# Shaping a minibinder against an LEA-2 domain protein

An arginine sits beside a patch of leucines and methionines on our target, a late embryogenesis abundant protein (LEA-2 subgroup domain-containing protein) from Phnomibacter. We approach this site with a helical minibinder of 67 residues. All structures and effects on binding here are computed rather than measured, with a model's rating of the interface serving as the score.

Target sequence: MQKLVNIATLLLLLTACKAPQALQYNSIGAIQVQSIDMQTTDGIVDISFYNPNAFEVQLNRVEAVLSINNQPAGKANMDTLIAMTGLTNSTLPVRIQLNNQLLLGQSMQLLLGGSIPYQIEGFAMAGKKKPRWKIPFSQQGAFTRQMLEKLFR

Starting binder: MKFFKLFFYLQDKMKSKESRKEFIEKFGEKGFLEHLEIIFKKLNEEGEKEALEYVDELIKENKEFFN

Here is the predicted structure of the unmutated complex.
Amino acid sequence: MQKLVNIATLLLLLTACKAPQALQYNSIGAIQVQSIDMQTTDGIVDISFYNPNAFEVQLNRVEAVLSINNQPAGKANMDTLIAMTGLTNSTLPVRIQLNNQLLLGQSMQLLLGGSIPYQIEGFAMAGKKKPRWKIPFSQQGAFTRQMLEKLFR
Amino acid sequence: MKFFKLFFYLQDKMKSKESRKEFIEKFGEKGFLEHLEIIFKKLNEEGEKEALEYVDELIKENKEFFN
């Protein structure tokens, strides 16, 4: 009886040990402009993510680079500690710095092609109790009219 | 920042995708970008009214590409 219970408990623990699942992007809010000149837009965006894990994820540091046509077009960072409750949505306040001249330079492609292709590369410091694991991420997409109107309201 | 509002206002006034290409070709890529830089500068330094006036004059001076 005792040995069977201990074995079953161990087997349940093994089946419950899933690899952490990636956070799921939900939405991005409009840029809250802090300053703007001919060269740079500095702002904050609130980005919503879902934590599909049953456990809390501690996130401390996010760093990302936005690239357009293999040129750095912007940076994003967050140094705020965010405790992302399991199986819930969380909002991340991310600071951004955009290169206005490079974005203006994409206007011909936007006018003719309807969108601006982009690449995002970066990492987050994350973990269950301490944000000690460096989690790389990469995303490709295209800025459409709809996205640009929402972001730059 | 309302730059994309003005950009899409300009785009919406154009007759067709072919007209957009011809409009850019009239100025060349550098010339077209200089117009956009002026719009952006006016928006940042003067305001939306002044930037829109520039856009409307650009349309008026180039009516063959616009509705």

The binder's first helix lies against target Leu110 and Leu111 and reaches that arginine, Arg145. Its second helix meets target Leu111 and Leu112, while its third runs from target Met108 to Ile36 and Met38. Each mutant is built from and compared with the baseline, the best design so far, which is initially the starting binder. Every change is made in the binder.

## Glutamine in place of Phe40

With glutamine in place of Phe40, predicted affinity decreases. The phenylalanine, on the third helix, touches target Ile36, Met38, Asn100 and Leu104, whereas glutamine keeps only Met38. A polar amide probably suits this largely greasy surface poorly. Binder Gln11 gains hydrogen bonds to the target backbone, but these do not compensate, and the change is dropped.

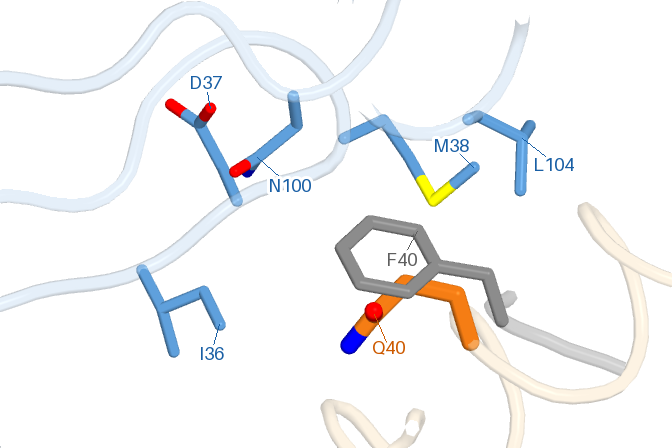
Glutamine in place of Phe40 near target Ile36, Met38, Asn100 and Leu104, with the old side chain gray, the new one orange and target residues blue. The close-ups each come from a single predicted structure, whose polar contacts are dashed; the text counts only contacts that most of the models share.

## Glutamate in place of Asp12, leucine in place of Met14

Combining glutamate in place of Asp12 with leucine in place of Met14 is predicted to weaken binding. Glutamate preserves the salt bridge to target Arg145, and leucine still touches target Leu111. Binder Arg20 loses its hydrogen bond to the Leu111 backbone, but neither change can be singled out as the cause. The baseline stands.

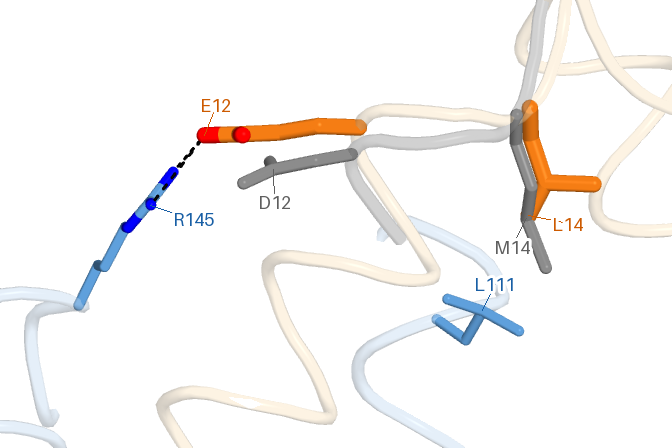
Glutamate in place of Asp12 and leucine in place of Met14, with target Arg145 and Leu111.

## Lysine in place of Phe32

The mutant with lysine in place of Phe32 is expected to be a much weaker binder. The third-helix ring rests against target Met108 and Leu111, and lysine reaches only Met108. Trading a broad nonpolar face for a charged chain likely leaves this hydrophobic patch poorly covered, so Phe32 stays.

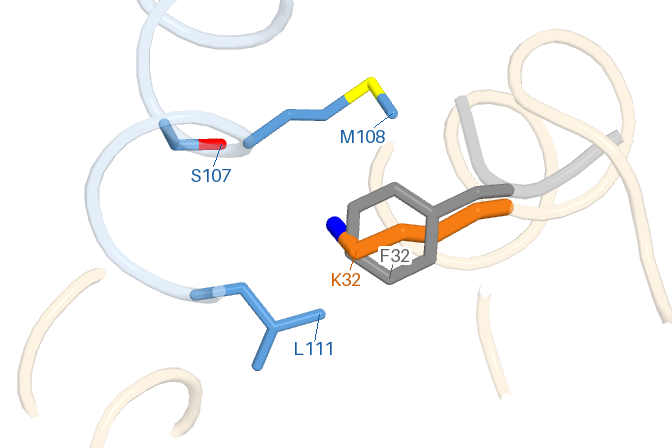
Lysine in place of Phe32 beside target Ser107, Met108 and Leu111.

## Valine in place of Asn44

Valine in place of Asn44 leaves predicted affinity essentially unchanged. The third-helix asparagine only grazes target Ile36, Asp37 and Met38, while valine settles against Ile36 and Asp37. Closer contact at this margin apparently adds little, and the change is not kept.

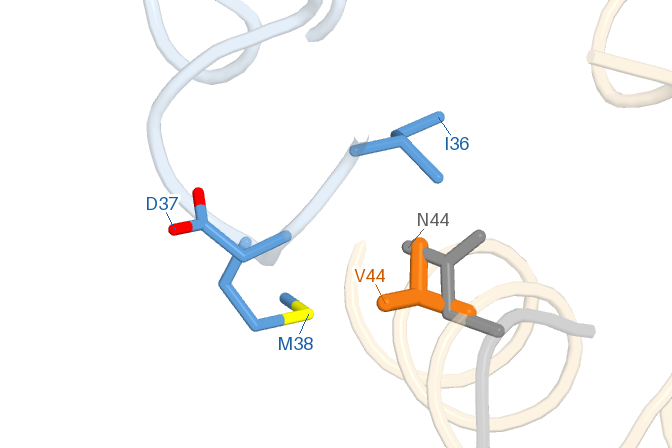
Valine in place of Asn44 near target Ile36, Asp37 and Met38.

## Tyrosine in place of Phe4, arginine in place of Phe8

With tyrosine in place of Phe4 and arginine in place of Phe8, predicted affinity decreases sharply. In the baseline both first-helix rings touch target Leu110 and Leu148, with Phe4 also reaching Phe152 and Phe8 reaching Arg145 and Glu149. The mutant cannot be placed reliably on the target. Added polarity in this hydrophobic cluster is a plausible cause, and both changes are discarded.

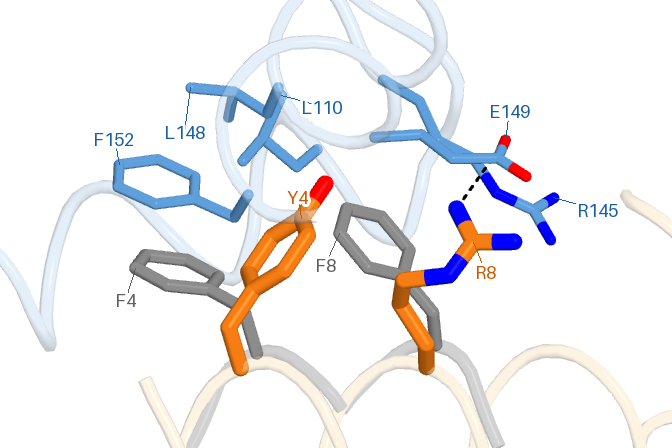
Tyrosine in place of Phe4 and arginine in place of Phe8, with target Leu110, Arg145, Leu148, Glu149 and Phe152.

## Leucine in place of Phe8, serine in place of Asp12

Leucine in place of Phe8, together with serine in place of Asp12, is predicted to bind far worse. Again no dependable arrangement emerges, so the new contacts are unknown. Both original residues meet target Arg145, one with a ring and one with a negative charge. Losing either could matter, and the baseline keeps both.

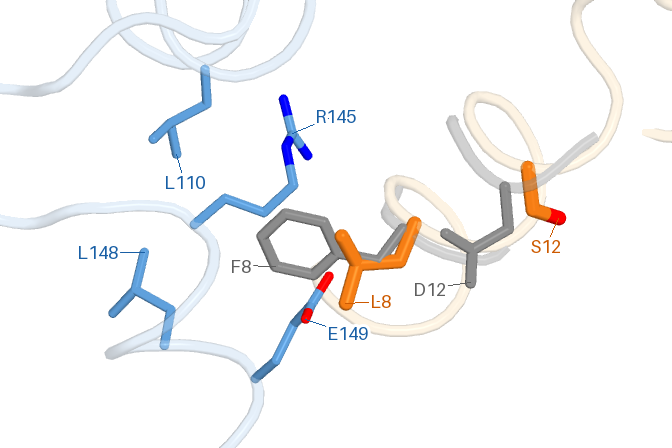
Leucine in place of Phe8 and serine in place of Asp12, with target Leu110, Arg145, Leu148 and Glu149.

## Leucine in place of Phe40

The mutant with leucine in place of Phe40 is about level with the baseline by the score. Like glutamine earlier, leucine keeps only target Met38 among the ring's partners, and binder Gln11 gains backbone hydrogen bonds. The differing outcomes suggest that nonpolar character matters more here than the ring's full reach. With nothing gained, Phe40 remains.

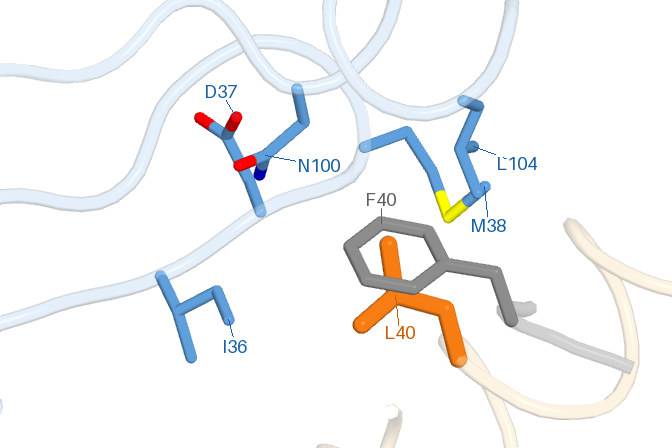
Leucine in place of Phe40 near target Ile36, Met38, Asn100 and Leu104.

## Valine in place of Ile24, tryptophan in place of Leu33

Predicted affinity decreases with valine in place of Ile24 and tryptophan in place of Leu33. The second-helix isoleucine spans target Met108, Leu111 and Leu112, but the shorter valine reaches only Met108. On the third helix, tryptophan keeps target Gly105 and trades Met108 for Leu104. Thinner coverage of the hydrophobic patch may be responsible, though the changes cannot be separated. Neither is retained.

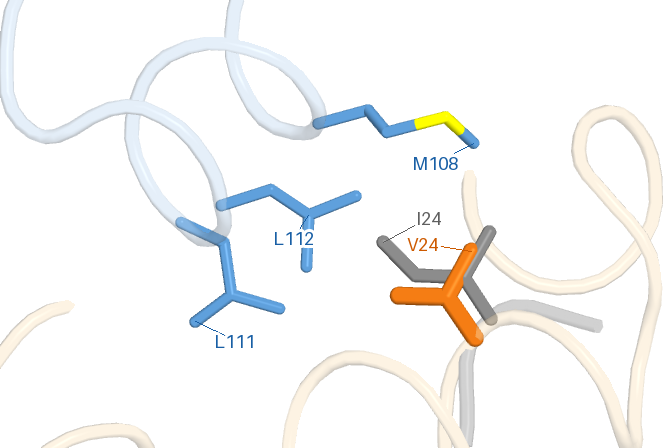
Valine in place of Ile24 beside target Met108, Leu111 and Leu112.

## Aspartate in place of Arg20

Aspartate in place of Arg20 is predicted to weaken binding. The second-helix arginine lies against target Leu111 and hydrogen-bonds to its backbone, whereas aspartate touches Leu112 instead. Binder Phe4, Ile24 and Phe40 also lose contacts. A short, negative side chain probably fits poorly beside these leucines, and the arginine stays.

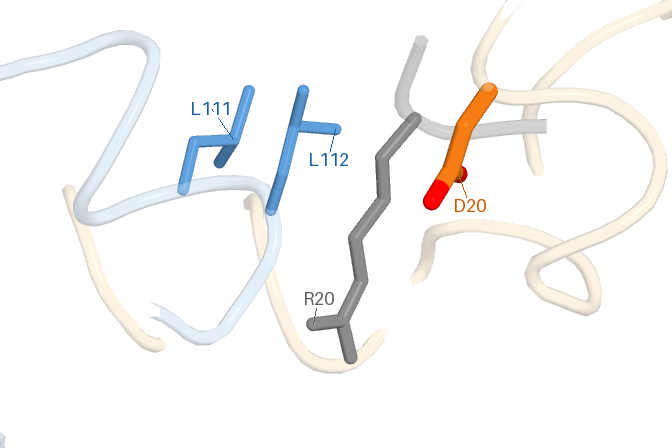
Aspartate in place of Arg20 near target Leu111 and Leu112.

## Leucine in place of Arg20 and of Phe40

With leucine in place of both Arg20 and Phe40, the design is far inferior by the score. Leu20 touches target Leu111 but cannot form the arginine's hydrogen bond, and Leu40 only skims the ring's former partners. Binder Phe4 and Phe7 also lose target Leu110. Since Leu40 alone is neutral, the loss likely comes from position 20 or from the combination. The baseline is unchanged.

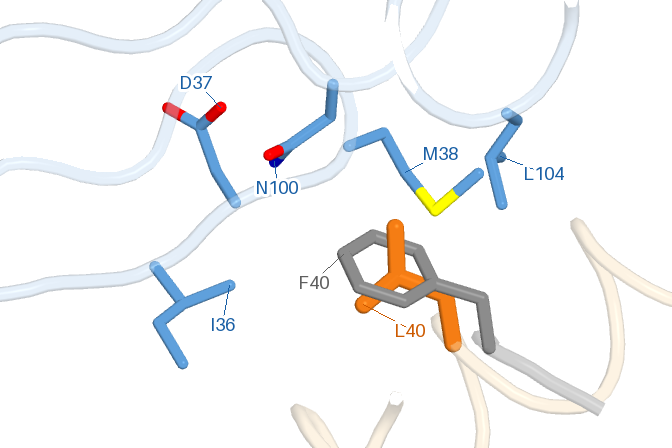
Leucine in place of Phe40, with target Ile36, Met38, Asn100 and Leu104.

## Valine in place of Phe7, tyrosine in place of Phe8

Valine in place of Phe7, paired with tyrosine in place of Phe8, is expected to make a weaker binder. Tyrosine retains all of Phe8's partners, while valine keeps target Ser107 and Leu111 but loses Leu110. Binder Met14 also slips off target Leu111. Valine may be too short, or the new hydroxyl may be costly to bury. The pair is set aside.

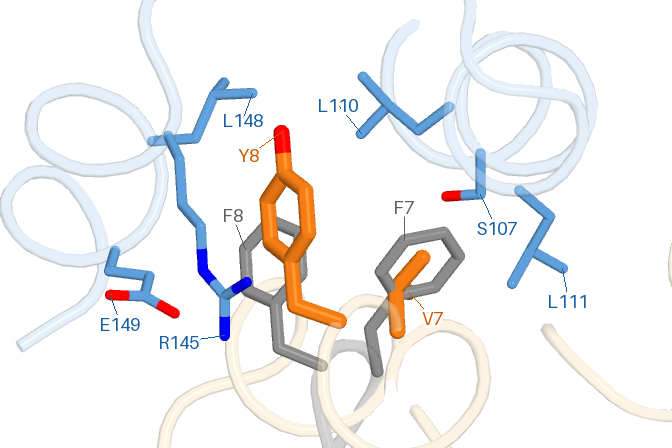
Valine in place of Phe7 and tyrosine in place of Phe8, with target Ser107, Leu110, Leu111, Arg145, Leu148 and Glu149.

## Tryptophan in place of Phe4

The mutant with tryptophan in place of Phe4 is predicted to bind worse. The larger ring still touches target Leu110 and Phe152, but exchanges Leu148 for Leu103. Both side chains are aromatic, so the difference probably lies in size and shape. Phe4 stays.

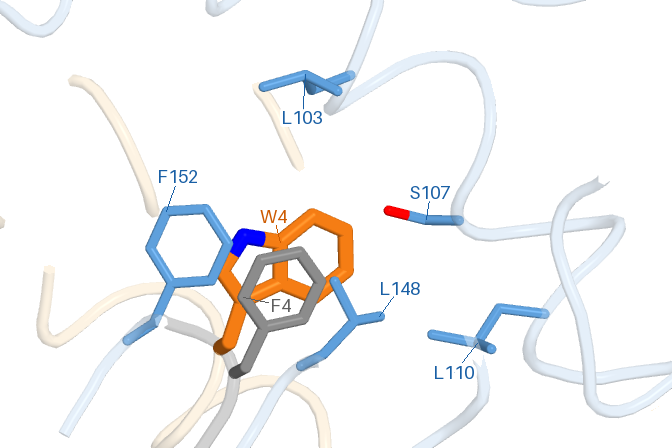
Tryptophan in place of Phe4 among target Leu103, Leu110, Leu148 and Phe152.

## Aspartate in place of Met14, leucine in place of Glu37

With aspartate in place of Met14 and leucine in place of Glu37, predicted affinity decreases steeply. In the baseline, Met14 leans from a loop onto target Leu111, while third-helix Glu37 only brushes target Met38, Gln101 and Leu104. The mutant yields no trustworthy complex. A charge beside Leu111 is a reasonable suspect, but it is not tested alone, and both changes are dropped.

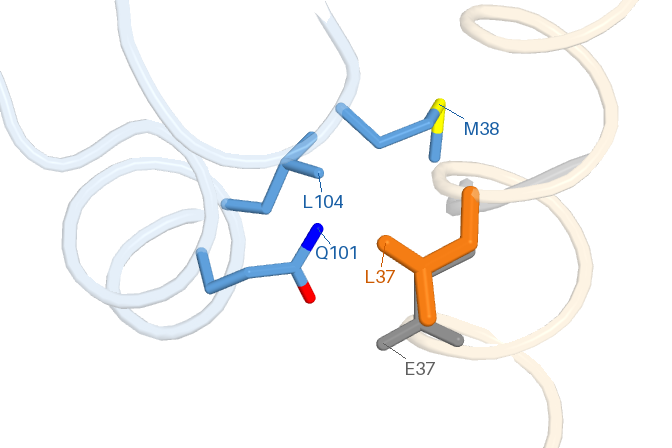
Leucine in place of Glu37, with the mutant laid onto the baseline's pose, near target Met38, Gln101 and Leu104.

## Leucine in place of Phe7

With leucine in place of Phe7, predicted affinity increases. Leucine keeps target Ser107 and Leu110 and gives up Leu111. Binder Arg20 also leaves Leu111, while binder Gln11 now hydrogen-bonds to target Arg145 and the backbone of Leu110 and Leu111.

Leucine may ease crowding while still reaching Leu110, which the earlier valine misses. The Gln11 backbone bonds cannot be the whole explanation, since they also appear in inferior mutants. This design becomes the baseline.

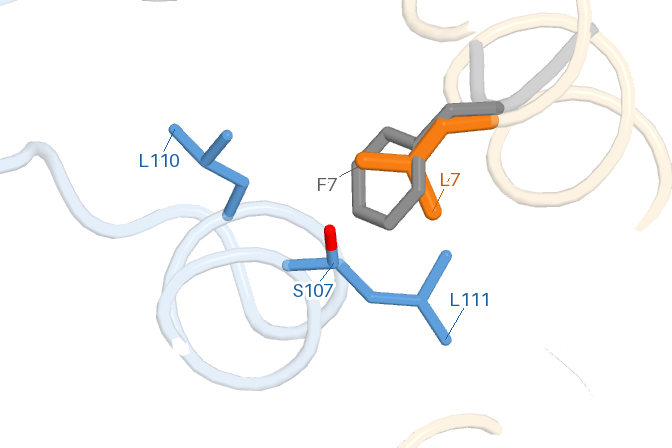
Leucine in place of Phe7 beside target Ser107, Leu110 and Leu111.

## Leucine in place of Met14 and of Phe27

Adding leucine in place of both Met14 and Phe27 is predicted to strengthen binding. Leu14 touches target Leu111 as methionine does, and position 27, on the second helix, has no lasting target contact with either side chain. Elsewhere, binder Arg20 meets target Leu112, and binder Phe32 and Leu36 reach target Ser107.

The helices may settle differently, but neither change can claim the credit, especially as Leu14 also appears in an earlier, inferior pair. Both join Leu7 in the baseline.

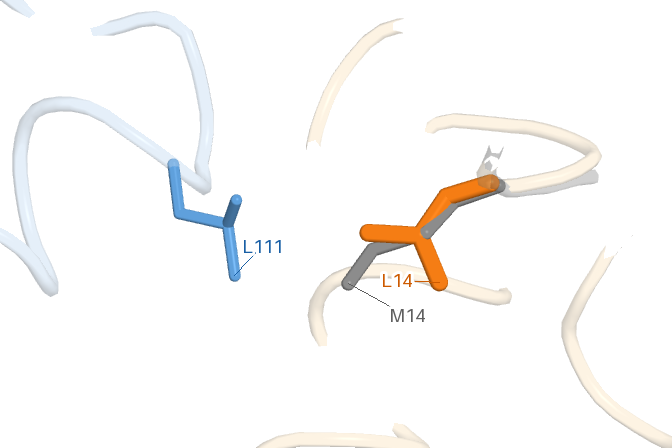
Leucine in place of Met14 next to target Leu111.

## Glutamine in place of Arg20

Glutamine in place of Arg20 is inferior by the score. Arginine now rests against target Leu112, whereas glutamine moves to Leu111 and hydrogen-bonds to its backbone. Meanwhile, binder Leu7 and Gln11 lose their links to target Leu110. Restoring the Leu111 bond is evidently insufficient. Arginine's length or charge, which every replacement tried lacks, may matter more, and it is kept.

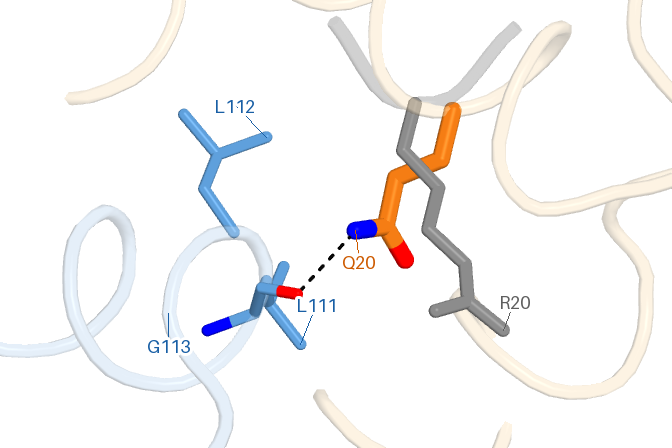
Glutamine in place of Arg20 near target Leu111, Leu112 and Gly113.

## Tryptophan in place of Gln11

Tryptophan in place of Gln11 is expected to give a weaker binder. The ring lies against target Leu111 and Leu112, but the glutamine's hydrogen bonds to the backbone and Arg145 disappear. Binder Phe8 also loses target Leu148 and Glu149. This spot appears to suit a slim polar group better than added bulk, so Gln11 remains.

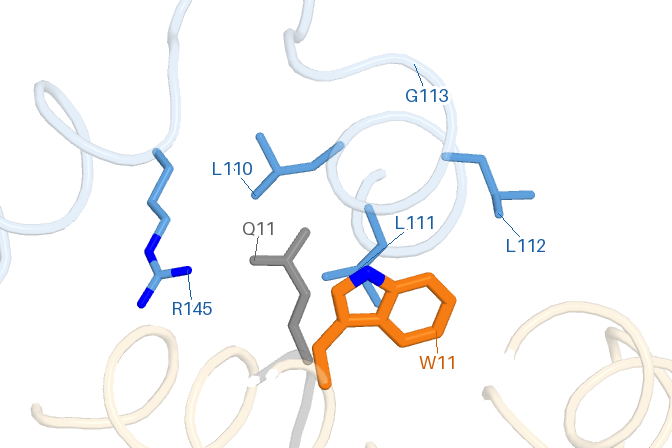
Tryptophan in place of Gln11, with target Leu110, Leu111, Leu112 and Arg145.

## The final design

The best design carries leucine in place of Phe7, Met14 and Phe27. It is predicted to bind better than the starting binder, and its interface is modelled with confidence.

Final binder: MKFFKLLFYLQDKLKSKESRKEFIEKLGEKGFLEHLEIIFKKLNEEGEKEALEYVDELIKENKEFFN

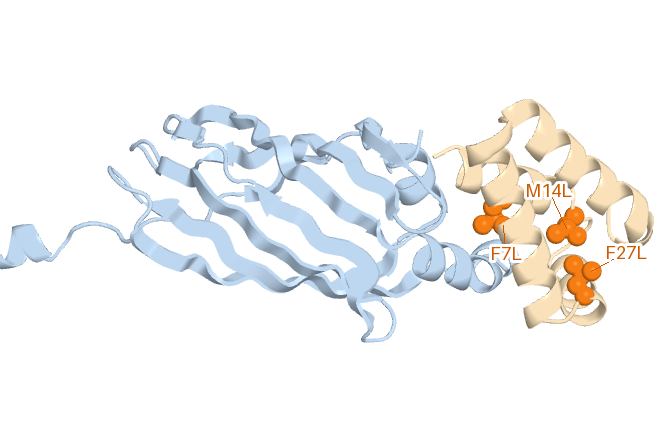
The whole final complex, with the target pale blue, the binder pale orange and the side chains that differ from the start as orange spheres.

## What this target wants from a binder

The predictions favor well-fitted hydrophobic coverage of the target stretch from Ser107 to Leu112 and of nearby Leu148 and Phe152. On the binder, that means phenylalanine at 4 and 32 and leucine at 7. Phe8, Ile24 and the leucines at 14 and 27 also belong to the favored design, although those positions are only ever changed in pairs. Position 40, facing target Met38, accepts phenylalanine or leucine in the starting design.

Among polar residues, the predictions favor Gln11 for the exposed target backbone and Arg145, and Arg20 beside target Leu111 and Leu112. Asp12 supplies a salt bridge to target Arg145, though its contribution is never isolated.

They argue against charged or polar groups at hydrophobic positions such as 32 and 40, against tryptophan at 4 or 11, and against shortening Arg20. An extra contact or hydrogen bond does not by itself raise predicted affinity, so judge each change by how the whole interface responds.